# Designing a minibinder for growth/differentiation factor 5

The target is human growth/differentiation factor 5.

Target sequence: APLATRQGKRPSKNLKARCSRKALHVNFKDMGWDDWIIAPLEYEAFHCEGLCEFPLRSHLEPTNHAVIQTLMNSMDPESTPPTCCVPTRLSPISILFIDSANNVVYKQYEDMVVESCGCR

Starting binder sequence: NEEKIRRAMKDFREAVEELRELGDDEEVRELMEMAREVRNAYDSGDYEEFLDKLITFIVQVMQLVAARQ

Structure prediction before any mutation:
Amino acid sequence: APLATRQGKRPSKNLKARCSRKALHVNFKDMGWDDWIIAPLEYEAFHCEGLCEFPLRSHLEPTNHAVIQTLMNSMDPESTPPTCCVPTRLSPISILFIDSANNVVYKQYEDMVVESCGCR
Amino acid sequence: NEEKIRRAMKDFREAVEELRELGDDEEVRELMEMAREVRNAYDSGDYEEFLDKLITFIVQVMQLVAARQ
């Protein structure tokens, strides 16, 4: 109980949340691209957004450099910027589409889905 | 086929406008270099390359714009 009281219960403010992965739905049909994209017509790309403030939580998988930069920012924000909330792991999707020569093509596109976010 | 390319070019221009509104930093400049490649393919008439490069460019712009809101 004393340790929990000393740490305090931090109020949660969701208006400016810390770095996290957020939904970003891509709909190729809504773009009008469904006349050449066969599949998928939609997918979740996700994106990263949020604040990178000291102390950096472990799930953000910061590098040692990012930890130091974030500490320096907390000590003197005018001299050192915060780290950025960016993708730390990405994965591909494969797209089946009709090319300009009217051939059906199946191609893998790298870095199309954000799997995790962190401060780097 | 010409209509599909025209619509894709409209979407490309809108994405470039959104990208420019984010300012002039390293991430924006990297995406503007990608935009140049997309536009070069369009200007040369290589519409297969144009559409191919447009897919990744648009998604990356959407992600950057969303990240800065």
């Amino acid at each position: 109980a004393p340790l929990a009281t000393r740490q305090g219960k931090r109020p949660s403010k969701n208006l400016k949340a810390r770095c996290s992965r957020k939904a970003l739905h891509v709909n190729f049909k809504d773009m009008g691209w469904d006349d050449w994209i066969i599949a998928p017509l939609e997918y979740e790309a996700f994106h990263c957004e949020g604040l990178c403030e000291f102390p950096l939580r472990s799930h953000l998988e910061p590098t040692n450099h990012a930890v130091i930069q974030t500490l320096m920012n907390s000590m003197d924000p005018e001299s050192t910027p915060p780290t950025c909330c960016v993708p730390t792991r990405l994965s591909p999707i494969s797209i089946l589409f009709i090319d300009s020569a009217n051939n059906v093509v199946y191609k893998q596109y790298e870095d199309m889905v954000v799997e995790s976010c962190g401060c780097r | 086929n010409e209509e599909k390319i025209r619509r894709a070019m409209k979407d490309f221009r809108e994405a470039v406008e959104e990208l420019r509104e984010l300012g002039d930093d390293e991430e924006v400049r990297e995406l503007m270099e990608m935009a140049r490649e997309v536009r070069n393919a369009y200007d040369s008439g290589d519409y297969e390359e144009f559409l191919d490069k447009l897919i990744t460019f648009i998604v990356q712009v959407m992600q950057l714009v969303a990240a800065r809101q």

All structures and binding effects here are computed estimates, which only experiments could confirm.

## Helix 3 and the target's strands

True or false: relative to the starting binder, would A to F at position 8 with I to E at position 55 favor binding? False; predicted binding is far worse. The binder's A8 has no steady contact, but its I55, on helix 3, rests against target W36, I95 and Y109. The variant cannot be placed reliably on the target. A charge among those hydrophobic side chains is a plausible cause, although the bulkier residue at position 8 may contribute.

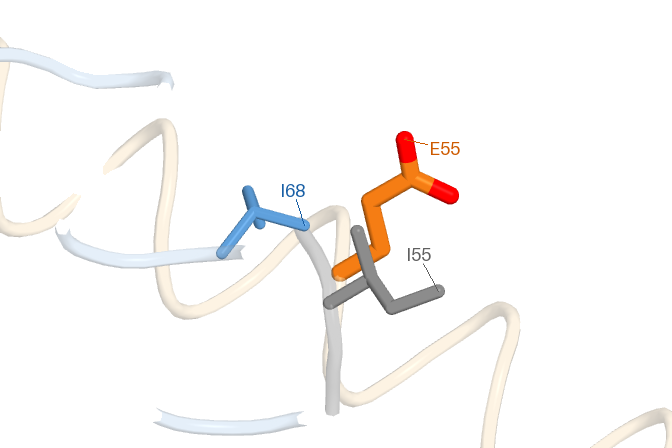
The I to E edit at position 55, with the old binder overlaid on the new pose, the old side chain gray, the new one orange and target I68 blue. Each close-up shows one of several predicted models, with close polar atoms joined by dashes; the text counts only contacts that most of the models share.

Which way does binding move with D to E at position 52, L to I at position 54 and Q to H at position 60? Upward: predicted binding improves greatly. Binder E52 keeps the aspartate's salt bridge to target K107, shifts its packing from target Y109 to F97, and hydrogen-bonds to Y109 through its own backbone. Position 54 stays against target W33. Binder H60 forms a hydrogen bond to the backbone of target D111, where glutamine had no lasting partner. Longer reach at 52 and a new anchor at 60 could both help. All three edits are carried into the parent sequence, the best design so far, from which the next variant is made.

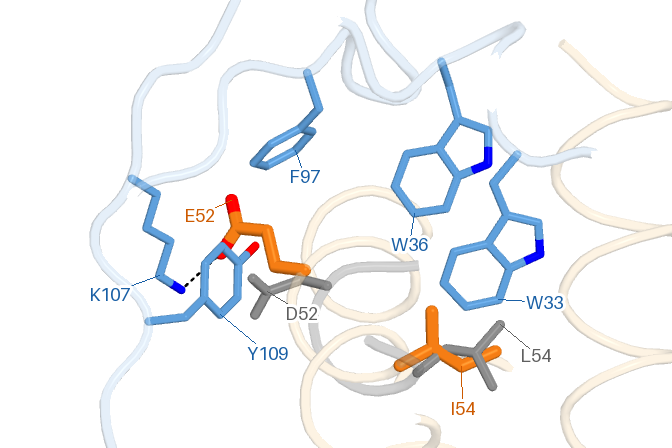
The edits D to E at position 52 and L to I at position 54, with target W33, W36, F97, K107 and Y109.

Does a variant with L to Y at position 51, H to N at position 60 and A to T at position 66 bind less well than the parent sequence? Yes, it is predicted to bind far less well. In the parent, L51 lies against target W36 and S100, H60 bonds to the backbone of target D111, and A66 meets target H47. Larger residues at 51 and 66 might crowd the interface, but the variant's placement is too uncertain to tell.

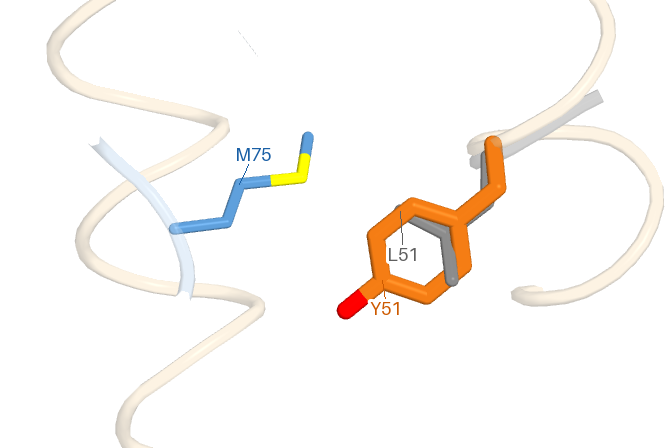
The L to Y edit at position 51, with the old binder overlaid on the new pose and target M75 drawn.

Is it true that E to Y at position 52, H to N at position 60 and A to F at position 67 would favor binding? No; they are predicted to disfavor it heavily. Tyrosine cannot replace the salt bridge to target K107, asparagine may miss the backbone of target D111, and phenylalanine adds bulk where alanine only grazes target H47, C48 and E49. No trustworthy bound structure emerges, so these explanations remain guesses.

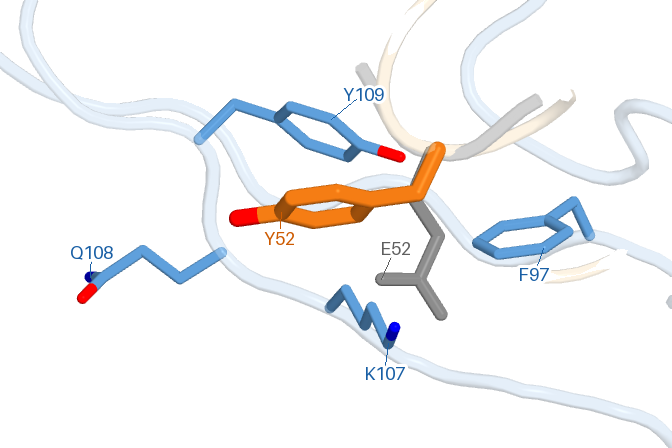
The E to Y edit at position 52, with target F97, K107, Q108 and Y109.

In which direction do I to Y at position 55 and Q to V at position 63 move binding? Downward: computed binding deteriorates sharply. The parent's I55 nestles among target F28, W36, I37, I95 and Y109, while its Q63 touches target L24 and H47 and bonds to the backbone of A45 and F46. The variant sits differently, with Y55 just brushing target N64 and V63 against target V67, I68 and L71. Tyrosine may be too large for the original pocket, and valine too short to replace glutamine.

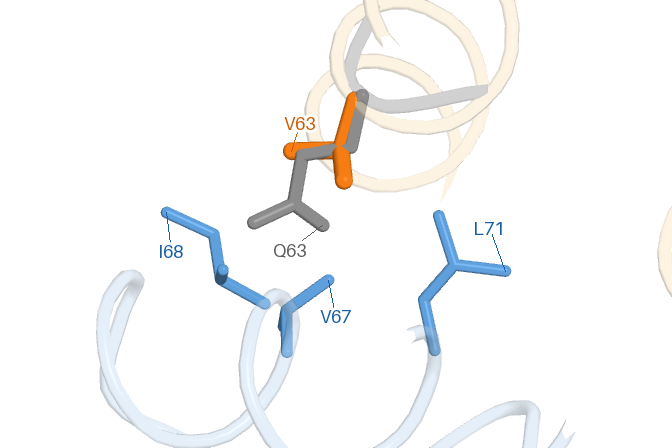
The Q to V edit at position 63, with the old binder overlaid on the new pose and target V67, I68 and L71 drawn.

## The ends of helix 3

Do R to H at position 7, E to Q at position 48 and Q to I at position 69 make the variant bind less well? Probably, though the prediction leaves some doubt. Binder R7 forms a salt bridge with target D35 and a hydrogen bond to the backbone of G32, and the shorter histidine keeps neither. Binder Q48 retains contact with target D99 and S100 while removing a negative charge beside D99. Position 69, previously free, only skims the target's N-terminal stretch. The loss at position 7 may outweigh any relief from repulsion.

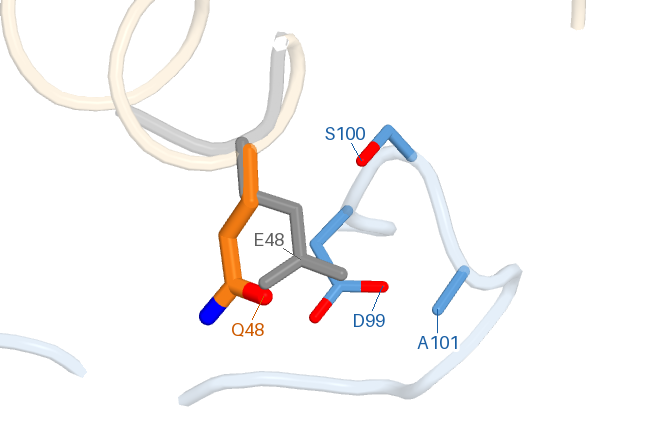
The E to Q edit at position 48, with target D99, S100 and A101.

True or false: would E to D at position 48 with Q to M at position 63 favor binding? True; predicted binding improves, and both edits join the parent sequence. Binder D48 remains near the like charge of target D99, but it packs against target S100 and hydrogen-bonds to its side chain and backbone, whereas E48 bonded through its own backbone. Binder M63 gives up glutamine's bonds to the target backbone and extends its packing from target L24 and H47 to A45 and V114. A flexible nonpolar chain seems suited to that largely hydrophobic patch.

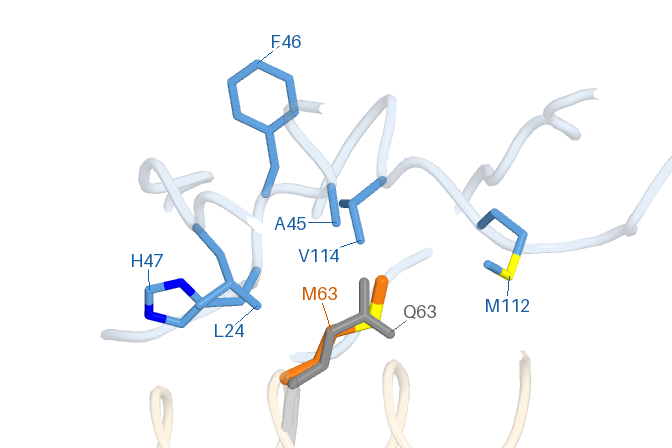
The Q to M edit at position 63, with target L24, A45, F46, H47, M112 and V114.

## Around target M31, W33 and D111

Which way does binding go with D to N at position 11, M to L at position 32 and T to P at position 56? Upward: modelled binding improves, and this variant becomes the parent sequence. The hydrogen bond from binder position 11 moves from target W33 to the backbone of M31, which fits an amide's ability to donate to a carbonyl. Binder P56 leans on target Y109, where threonine lay against target M112. Proline often strains a helix, but its ring can pack well on an aromatic face. Position 32 has no steady target contact before or after, and no single edit can claim the gain.

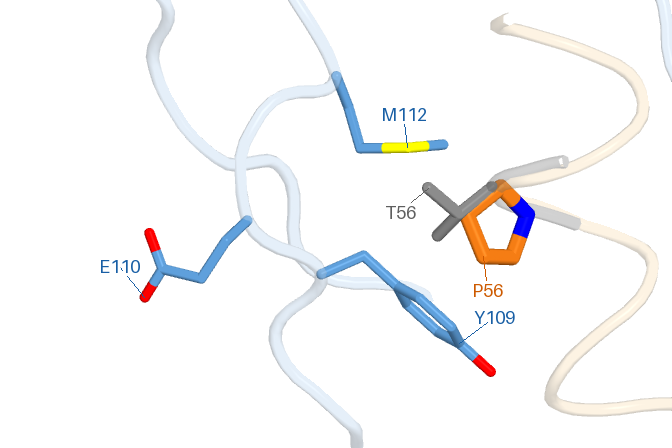
The T to P edit at position 56, with target Y109, E110 and M112.

Does a variant with N to F at position 11, H to R at position 60 and A to S at position 67 bind less well? Yes, slightly, according to the prediction. Binder F11 exchanges the backbone hydrogen bond for packing against target M31 and W33. Binder R60 scarcely reaches target D111, which histidine both bonded to and lay against, and position 67 stays at the fringe. The added hydrophobic contact may partly offset the lost hydrogen bonds.

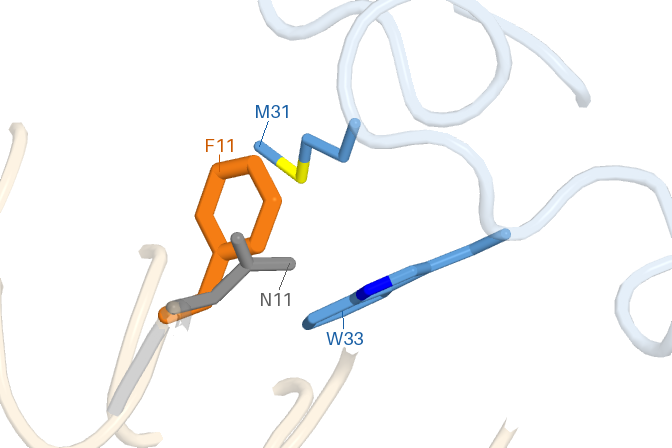
The N to F edit at position 11, with target M31 and W33.

Is it true that H to Q at position 60 and M to Q at position 63 would favor binding? No; restoring these starting residues slightly lowers predicted binding. Binder Q60 lets go of target D111. Binder Q63 regains a bond to the backbone of target F46 but loses the packing against A45 and V114. This suggests a modest advantage for histidine and methionine as a pair.

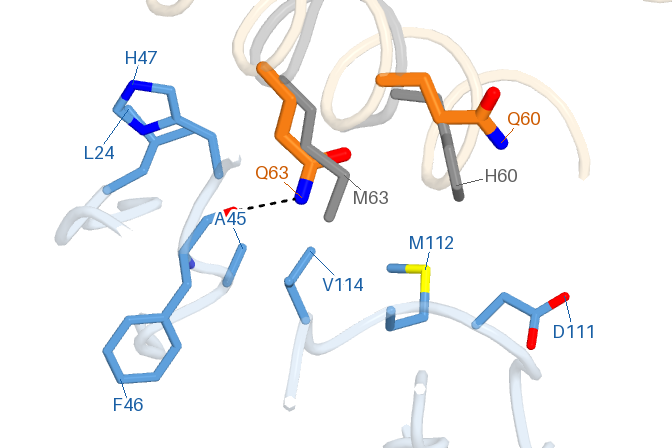
The edits M to Q at position 63 and H to Q at position 60, with target L24, A45, F46, H47, D111 and V114.

In which direction, if any, do S to R at position 44 and M to R at position 62 shift binding? Neither: computed binding is about the same. Position 44, on helix 2, has no steady contact either way. Binder M62 lies against target L24 and V26, while arginine keeps L24 and trades V26 for a bond to the backbone of target H25. Its long hydrocarbon stem may stand in for methionine. The parent sequence is kept.

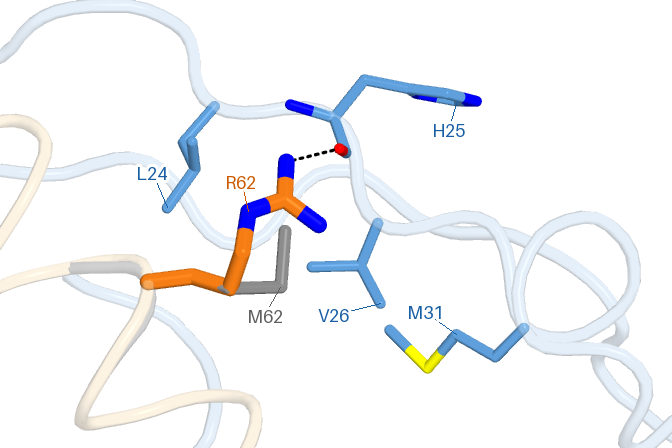
The M to R edit at position 62, with target L24, H25, V26 and M31.

Does the variant with N to P at position 11 and I to A at position 54 bind less well? Yes, it is expected to. Binder P11 touches target W33 but cannot donate asparagine's hydrogen bond to target M31, and binder R7 loses its hold on target G32. Proline may be distorting helix 1. Binder A54 still meets target W33, though with less surface to offer than isoleucine.

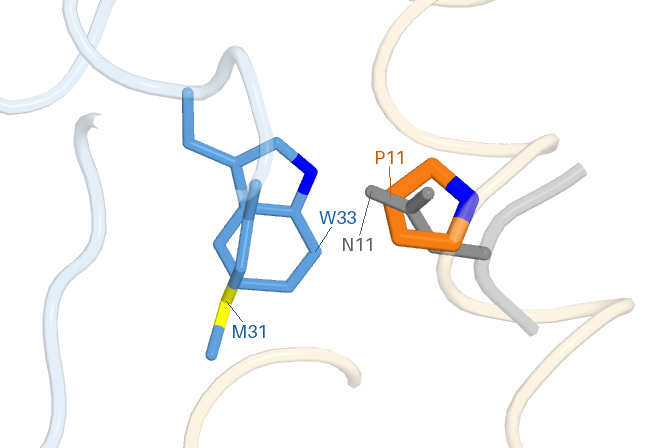
The N to P edit at position 11, with target M31 and W33.

## The hydrophobic center and its rim

True or false: would R to H at position 7, E to W at position 52 and I to L at position 55 favor binding? False; predicted binding worsens. Binder H7 contacts target G32 and the backbone of M31 but lacks the salt bridge to D35. Binder W52 lies against target F97 and K107 without glutamate's charge pairing. Binder L55 keeps target F28, W33, I95 and Y109 but loses W36 and I37. Both the missing salt bridges and the changed branching could contribute.

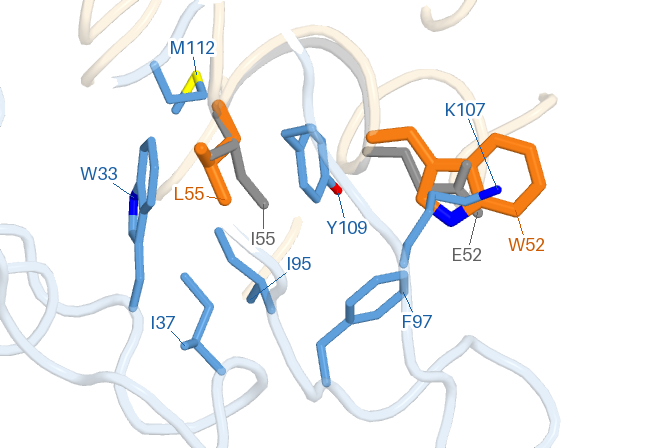
The edits I to L at position 55 and E to W at position 52, with target W33, I37, I95, F97, K107 and Y109.

Which way does binding move with A to P at position 8, I to L at position 54 and H to F at position 60? There is no clear predicted change, and the parent sequence stands. Position 8 remains marginal, brushing target W36 as well as W33, and position 54 stays against W33. Binder F60 keeps the packing against target D111 without the hydrogen bond, so a flat ring may be enough there. Binder R7 loses its bonds to target G32 and D35, and the contacts do not clearly explain why no net cost appears.

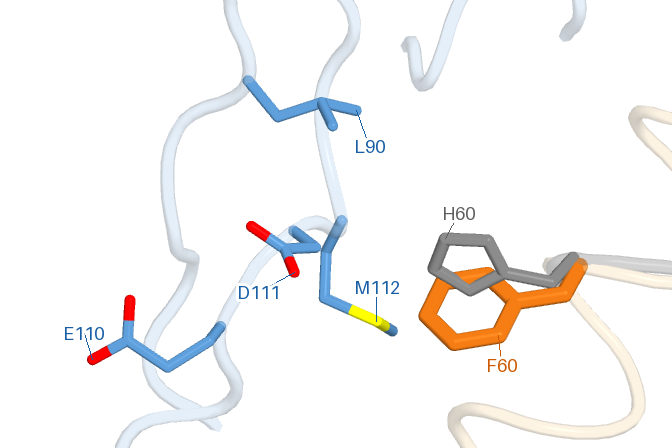
The H to F edit at position 60, with target L90, E110, D111 and M112.

Does a variant with R to E at position 36 and H to Q at position 60 bind less well than the parent sequence? Yes, modelled binding is weaker. Glutamine again loses histidine's hydrogen bond and packing at target D111. Binder position 36 has no steady target contact in either form, which points toward position 60, though reversing a charge on helix 2 could act indirectly.

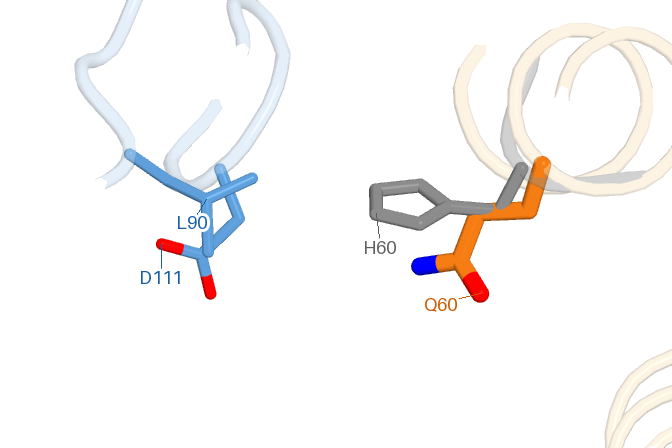
The H to Q edit at position 60, with target L90 and D111.

## The whole interface

The best design overall is the current parent sequence, which carries N11, L32, D48, E52, I54, P56, H60 and M63. It is predicted to bind far better than the starting binder, with a confidently modelled interface.

Final binder sequence: NEEKIRRAMKNFREAVEELRELGDDEEVRELLEMAREVRNAYDSGDYDEFLEKIIPFIVHVMMLVAARQ

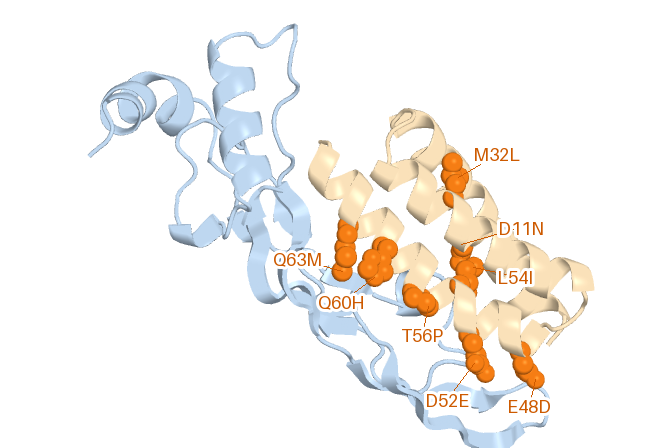
The whole final complex, with the target pale blue, the binder pale orange and the side chains that differ from the start as orange spheres.

What does this target want from a binder? The predictions favor a hydrophobic face on helix 3, centered on binder I55 among target F28, W33, W36, I37, I95 and Y109. Binder L51, I54 and I58 cover the target's tryptophans, and P56 meets target Y109. Binder V59, M62, M63 and A66 extend that face toward target L24 and H47, with arginine apparently tolerated at 62.

Around this center, the predictions favor arginine at 7 for target D35, asparagine at 11 for the backbone of target M31, aspartate at 48 for target S100, glutamate at 52 for target K107, and a ring such as histidine at 60 against target D111.

They argue against charge or aromatic bulk at 55, aromatic residues at 51 and 52, histidine at 7, proline at 11, and asparagine or glutamine at 60. Because every variant combines edits, each of these preferences is an inference.